The binder covered a surface made of a helix and neighbouring loops on its target, a pentapeptide repeat-containing protein from Paenibacillus. The helix offered small and hydrophobic side chains flanked by lysines, while the loops presented a histidine, a phenylalanine, a leucine and several charges. The starting design, an 84-residue minibinder, lay against this surface with its first and third helices. All structures and binding effects described here were computed, not measured.

Target sequence: MILVRTNFSKSELHGAKFTGVRLTDVTLTMTDLRNTMFEDCLFDGVDFKDSDLSGKRLDGQTFIGVKFEKAALTDVSFKGATLHHVSFHPGFTLTKKYYRMIKTICFDGATMDKLTFALLKGMDADLSKVTVI

Starting binder: MSKKKRELVEEIFYELHRKFVEFLEALEDSKRSGSPPFPPAEELEREFRRELREARRVFRKLGLDDLFRRFYRFFARVIRFLRQ

Predicted complex (target, then binder):
């Protein structure tokens, strides 16, 4: 299943399940995604700005040109994921609270481009088990 | 800090970060490409540093020197990593 240029912003997605979906240029801004399931998805050009993904397991999934700007990401897992040109722009939030949130994110086994890695390292993320490509 | 002051600071940092990423992308592209991007990374660096100086003046006027130093350290850490 492929979703292209679809706007879900502020949508009620509680209990929704996206399995094996390619999302291209999809907008998911300002959305509570804590009860939305993503399995085996490819996110290409997806915008999660101001969305809540806290506790989400995104293991093994692919993120290309994705924006997590000002997203709530506490305890998110990107284990084994691929992150290429992904933005975690802190916005107003280079505070202790933001650094604490970033430290909760698991990137173990993830693969990243050098720029994504460098920006996350500047945010003091735990990248000890990340492969840079 | 008032809501308006917070919003101004957040907007300034957002624009600084955006300009910084633009500079870094141009820098990385020039390393991989035989054709340097336009505008050149050096020009984008000068633009970023000019915006950084202006932001420093605004933060100082608002009494937010410590916050600006945190932003500056973020940029410095990234540059140091990429220059090795």

Each step mutated the reference, meaning the best design so far. Mutations always belong to the binder, while K70 and all residues numbered above 84 belong to the target.

## Step 1: F20L+E25D+R70E

In the starting design, F20 rested on the target's L119 and E25 on L115, while R70 grazed L94. The triple mutant ranked far worse and could not be placed reliably on the target. Shortening two side chains that faced leucines may have loosened the packing, although the charge reversal could also have contributed.

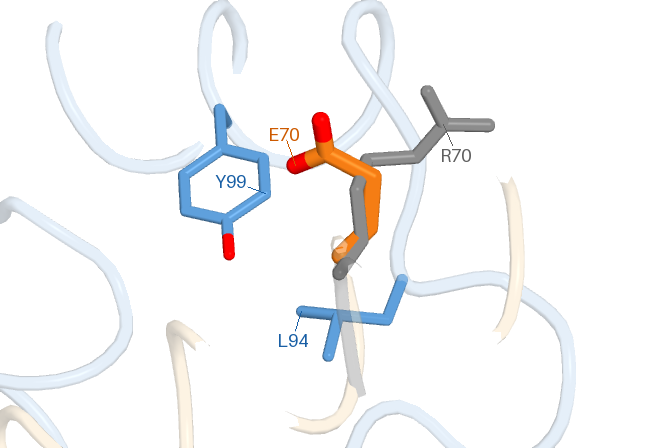
R70E is shown near target L94 and Y99, with the old side chain gray, the new one orange and target residues blue. Here and below, any dashes link polar atoms that lie close in one sampled model; the text goes by what most predictions agree on, which may be fewer bonds.

## Step 2: Y14L+F74M

Y14 lay against the target's H89 and made a backbone hydrogen bond to it, and F74 contacted L94, G122 and M123. Predicted binding was reduced, and no dependable arrangement of the complex emerged. Both replacements were hydrophobic, so the shape of at least one aromatic ring may have mattered.

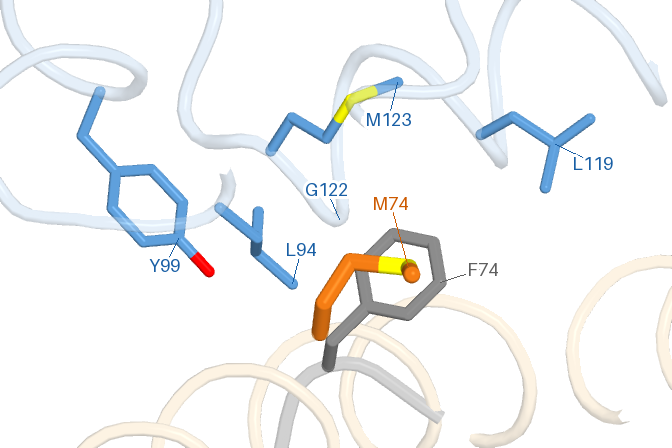
F74M is shown among target L94, Y99, L119, G122 and M123.

## Step 3: F13Q+V21L+V78N

F13 covered the target loop at H89, P90, G91 and L94, V21 touched L119, and V78 sat on A118 and L119. The combination was predicted to be severely damaging, and its position on the target was uncertain. Burying amides without hydrogen-bond partners is costly, which may have counted against Q13 and N78.

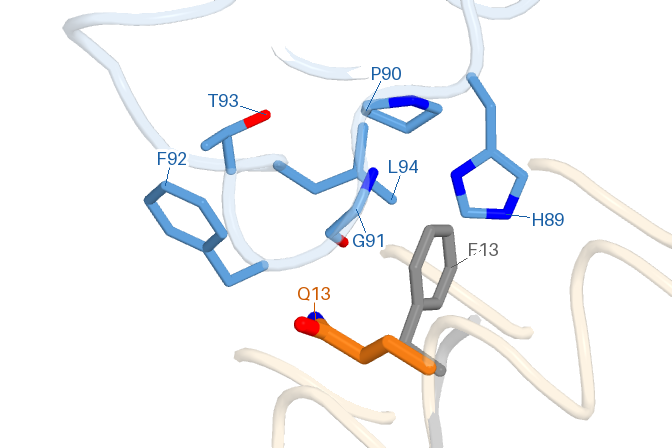
F13Q is overlaid on the earlier design's pose, beside the target loop from H89 to L94.

## Step 4: E25M+V78L+L82R

All three original residues faced the target helix: E25 at L115, V78 at A118 and L119, and L82 at K114 and A118. This variant was expected to be a much weaker binder. Its contacts could not be assigned with confidence, but leucine may have crowded the helix, and arginine may have been repelled by K114.

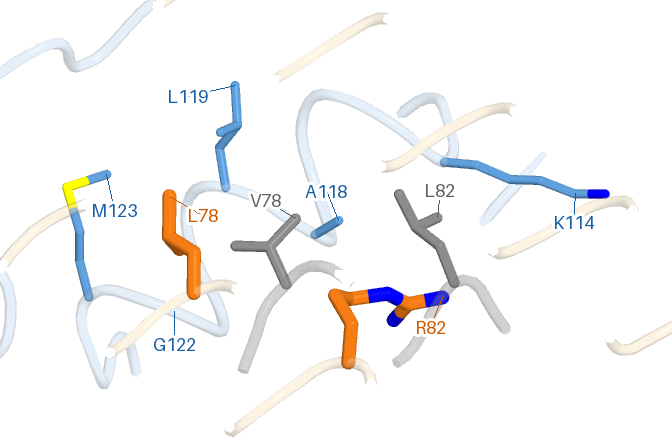
V78L and L82R appear with target K114, A118, L119, G122 and M123.

## Step 5: L24I+V78G

L24 leaned on the target's L115, and V78 on A118 and L119. Predicted binding was sharply reduced, with no trustworthy model of the complex, so the starting design remained the reference. Glycine removes side-chain packing and tends to destabilize helices, a plausible cause that could not be separated from L24I.

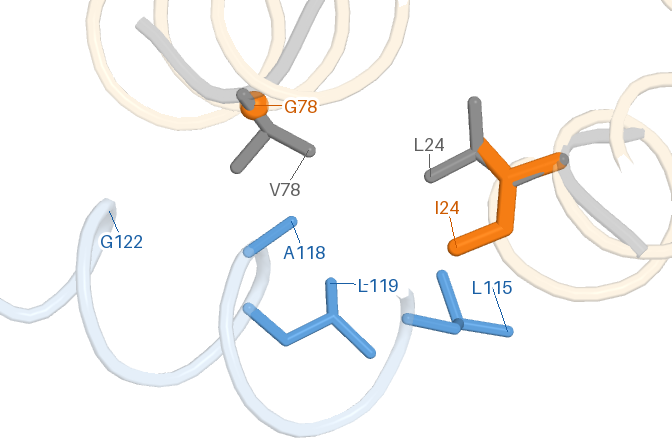
V78G and L24I are overlaid on the earlier design's pose, near target L115, A118, L119 and G122.

## Step 6: R77K

R77 lay over the target's G122 and hydrogen-bonded to its backbone. The change to lysine was predicted to boost binding, and this design became the reference. K77 still contacted G122 and formed a salt bridge with D124. Since the charge was unchanged, the shorter side chain probably positioned it better for the aspartate.

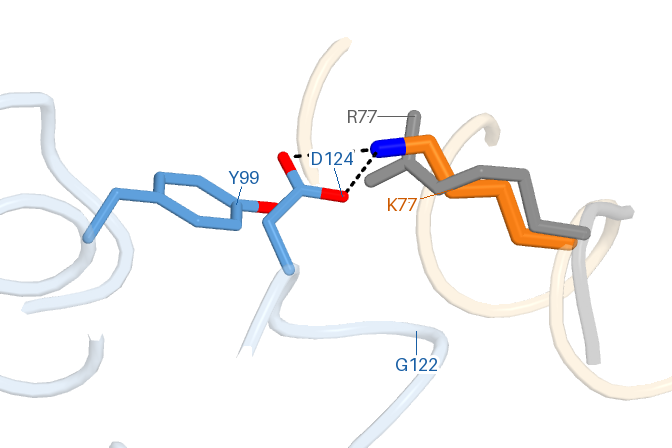
R77K is shown with target Y99, G122 and D124.

## Step 7: K77V+F81H

K77 paired with the target's D124 and touched G122, while F81 contacted K114, F117 and A118. The double mutant ranked worse. V77 met K121 and G122 without a salt bridge, and H81 met A118 and K121 but not F117. These losses, along with F20 leaving L119, apparently outweighed new contacts made by L82.

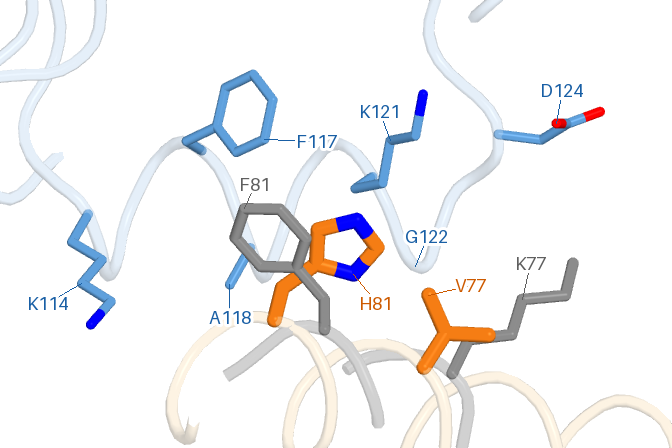
F81H and K77V appear beside target K114, F117, A118, K121, G122 and D124.

## Step 8: L67D+R70M

In the reference, L67 brushed the target's F92 and L94, and R70 hydrogen-bonded to the L94 backbone. Predicted binding was improved, and both mutations were kept. D67 only skimmed F92, whereas M70 settled against T95, K96 and Y99. That packing may have repaid the lost hydrogen bond, though neither mutation was tested alone.

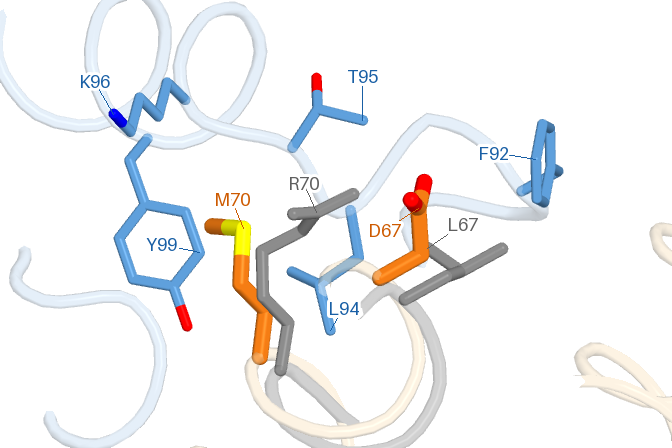
R70M and L67D are shown with target F92, L94, T95, K96 and Y99.

## Step 9: V9A+E25Q+L64F

V9 rested on the target's F92, which L64 only just reached, and E25 lightly touched L115. The set was predicted to be advantageous and was carried forward. A9, F64 and F13 all contacted F92, and Q25 sat more firmly on L115, although M1 left F92 and M70 left T95 and Y99. A better aromatic enclosure of F92 was one plausible reason for the joint gain.

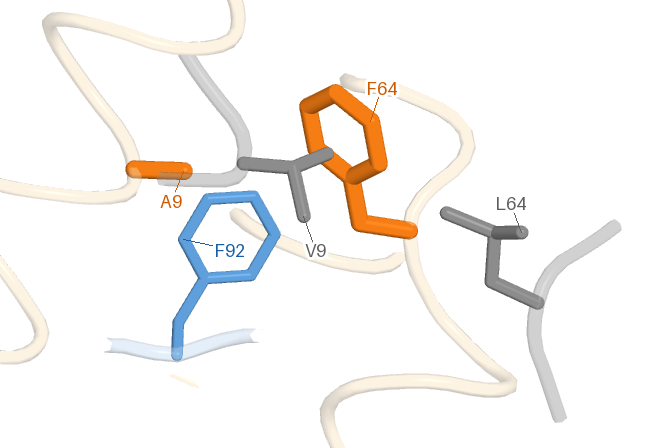
V9A and L64F are shown around target F92.

## Step 10: E10S+V21P+R32E

E10 formed a salt bridge with the target's K70 and lay against F92, V21 grazed L115, and R32 had no consistent partner. Together the mutations were predicted to diminish binding. S10 kept F92 but lost the bridge, P21 contacted L119, and E32 stayed clear of the target. K77 also lost its hydrogen bond to G122. The missing charge pair or a proline distorting the first helix could explain the result.

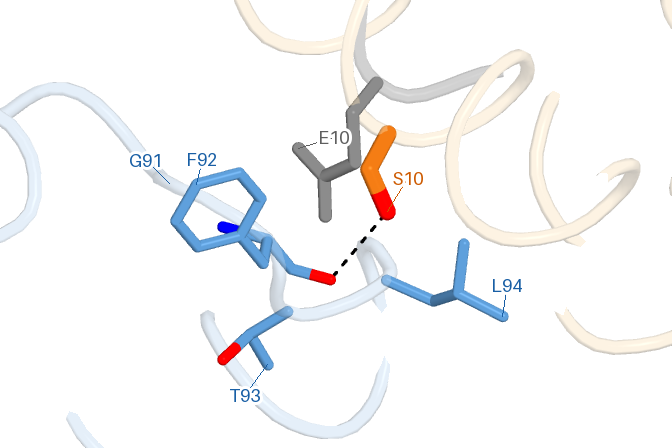
E10S appears near target G91, F92, T93 and L94, with the old binder overlaid on the new pose.

## Step 11: Q25E+V78I

Q25 contacted the target's L115, and V78 sat on A118 and L119. Although both changes were conservative, the variant ranked far worse. E25 retained L115, and I78 kept both partners and added G122, while F74 lost L119. The contacts did not readily explain so large a drop, though the extra bulk at 78 may have disturbed a close fit.

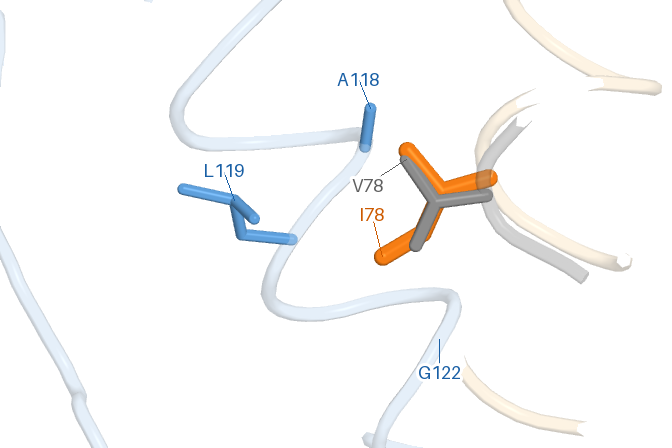
V78I is shown against target A118, L119 and G122.

## Step 12: H17N

H17, on the first helix, lay against the target's H89. With asparagine there, predicted binding was reduced. N17 scarcely reached H89, and new loop contacts from R6 and F71 did not compensate. The histidine ring probably matched its counterpart better than a small amide could.

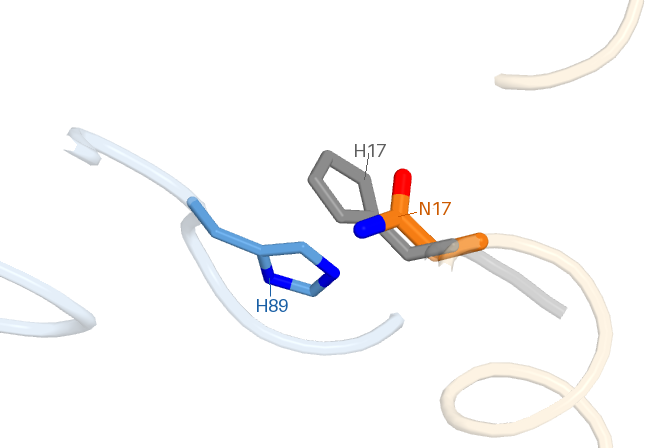
H17N is shown next to target H89.

## Step 13: F20L+K77S

F20 made only light contact with the target's L119, while K77 hydrogen-bonded to G122 and paired with D124. The mutant was expected to be a weaker binder. L20 had no lasting contact, S77 merely brushed G122, and the bridge from E10 to target K70 disappeared. As in step 7, losing the charge opposite D124 was a likely contributor.

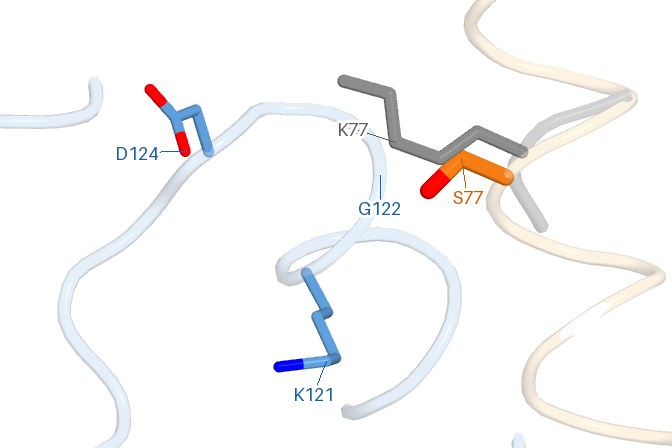
K77S appears with target K121, G122 and D124.

## Step 14: E28I+R32E

E28 leaned on the target's L115, and R32 made no persistent contact. This pair ranked better and entered the reference. I28 contacted both K114 and L115, and E32 just reached K114, while Q25 left L115. Isoleucine probably suited the leucine and the lysine's hydrocarbon stem, and glutamate may have added a weak attraction, but their shares were not separated.

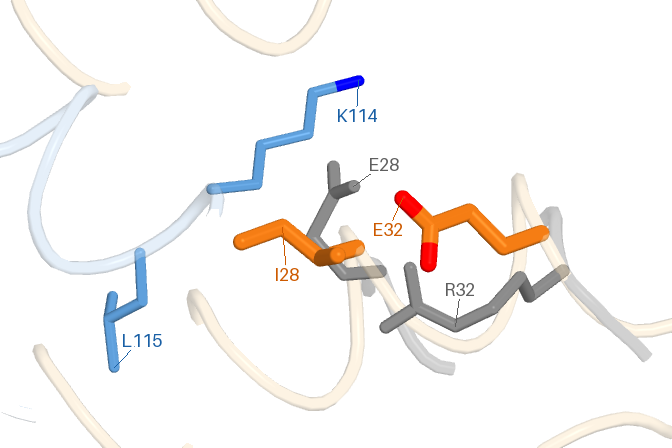
E28I and R32E are shown beside target K114 and L115.

## Step 15: E10S+F74A

E10 engaged the target's K70 and F92, and F74 spanned L94, L119, G122 and M123. Trimming both was predicted to be damaging. S10 again lost the salt bridge, and A74 only grazed L94 and Y99. Alanine probably left a gap where the ring had linked the target's loop and helix.

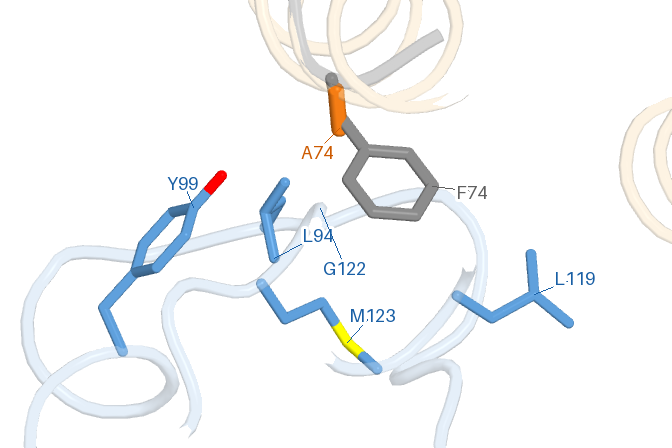
F74A is shown among target L94, Y99, L119, G122 and M123.

## Step 16: F13L+V78S

F13 covered the target's H89, G91 and F92, and V78 rested on A118 and L119. Predicted binding was reduced. L13 retained only F92, and S78 traded its packing for a hydrogen bond to the A118 backbone. Neither that bond nor renewed contacts from M70 seemed to repay the lost nonpolar surface.

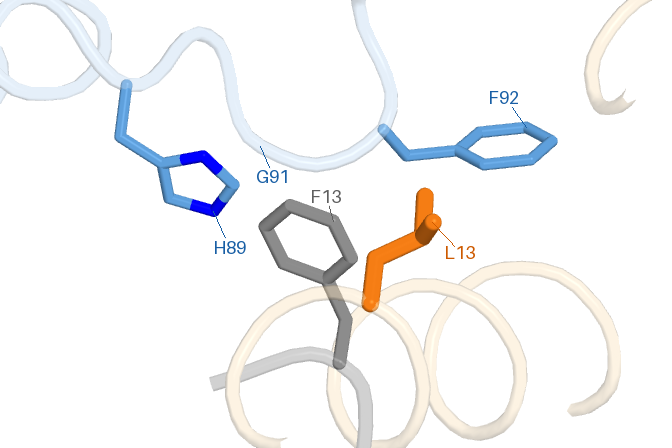
F13L appears beside target H89, G91 and F92.

## Step 17: H17V+M70Y

H17 contacted the target's H89, and M70 skimmed L94. The variant ranked worse, leaving the reference unchanged. V17 still met H89 and Y70 still skimmed L94, so the contacts offered no clear explanation. As with asparagine, valine may have been a poor substitute for the ring at 17.

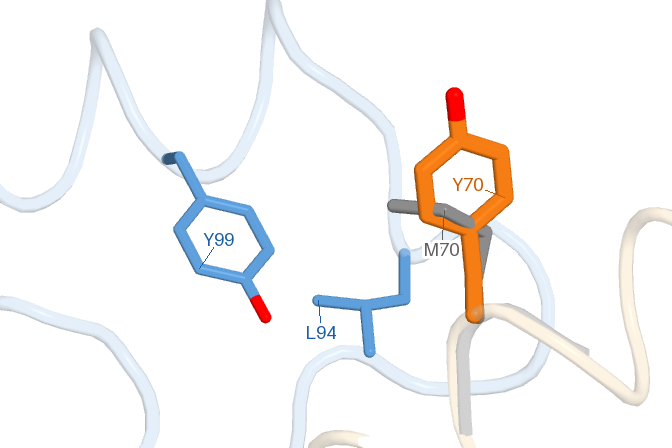
M70Y is shown near target L94 and Y99.

## The final design and what the target wanted

The best design was the one from step 14, carrying V9A+E25Q+E28I+R32E+L64F+L67D+R70M+R77K. It ranked far better than the start, and its interface was modelled with confidence.

Final binder: MSKKKRELAEEIFYELHRKFVEFLQALIDSKESGSPPFPPAEELEREFRRELREARRVFRKLGFDDDFRMFYRFFAKVIRFLRQ

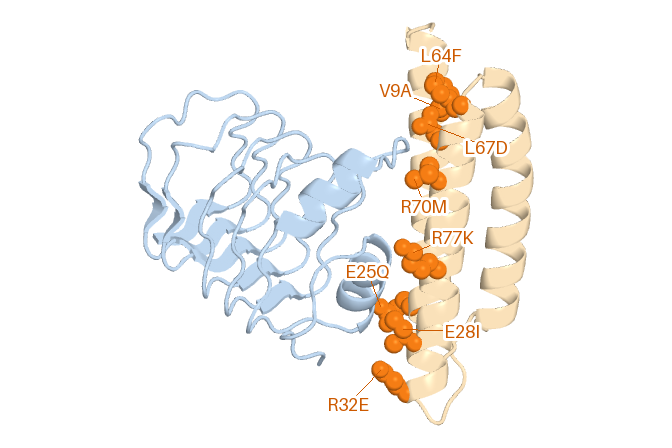
The whole final complex is shown with the target pale blue, the binder pale orange and side chains that differ from the start as orange spheres.

At the target's loop, the predictions favored rings. Binder F13, F59, F64 and F71 gathered around F92, joined by A9, E10 and D67, while H17 lay against H89. Along the target helix they favored a nonpolar face: L24 and I28 at L115, F20 and F74 at L119, a compact V78 over A118 and L119, and F81 and L82 around A118. Complementary charges completed the interface, with binder K77 opposite D124 and E10 opposite target K70.

Only the preferences for lysine over arginine at 77 and histidine over asparagine at 17 came from single mutations, so the rest were inferred from combinations and contacts. With that caution, the predictions argued against removing the rings at binder positions 13, 17, 74 and 81, giving up either salt bridge, or putting proline or glycine within the contacting helices. They also favored keeping valine at 78, since every variant that replaced it, whether with a larger, smaller or polar residue, ranked worse.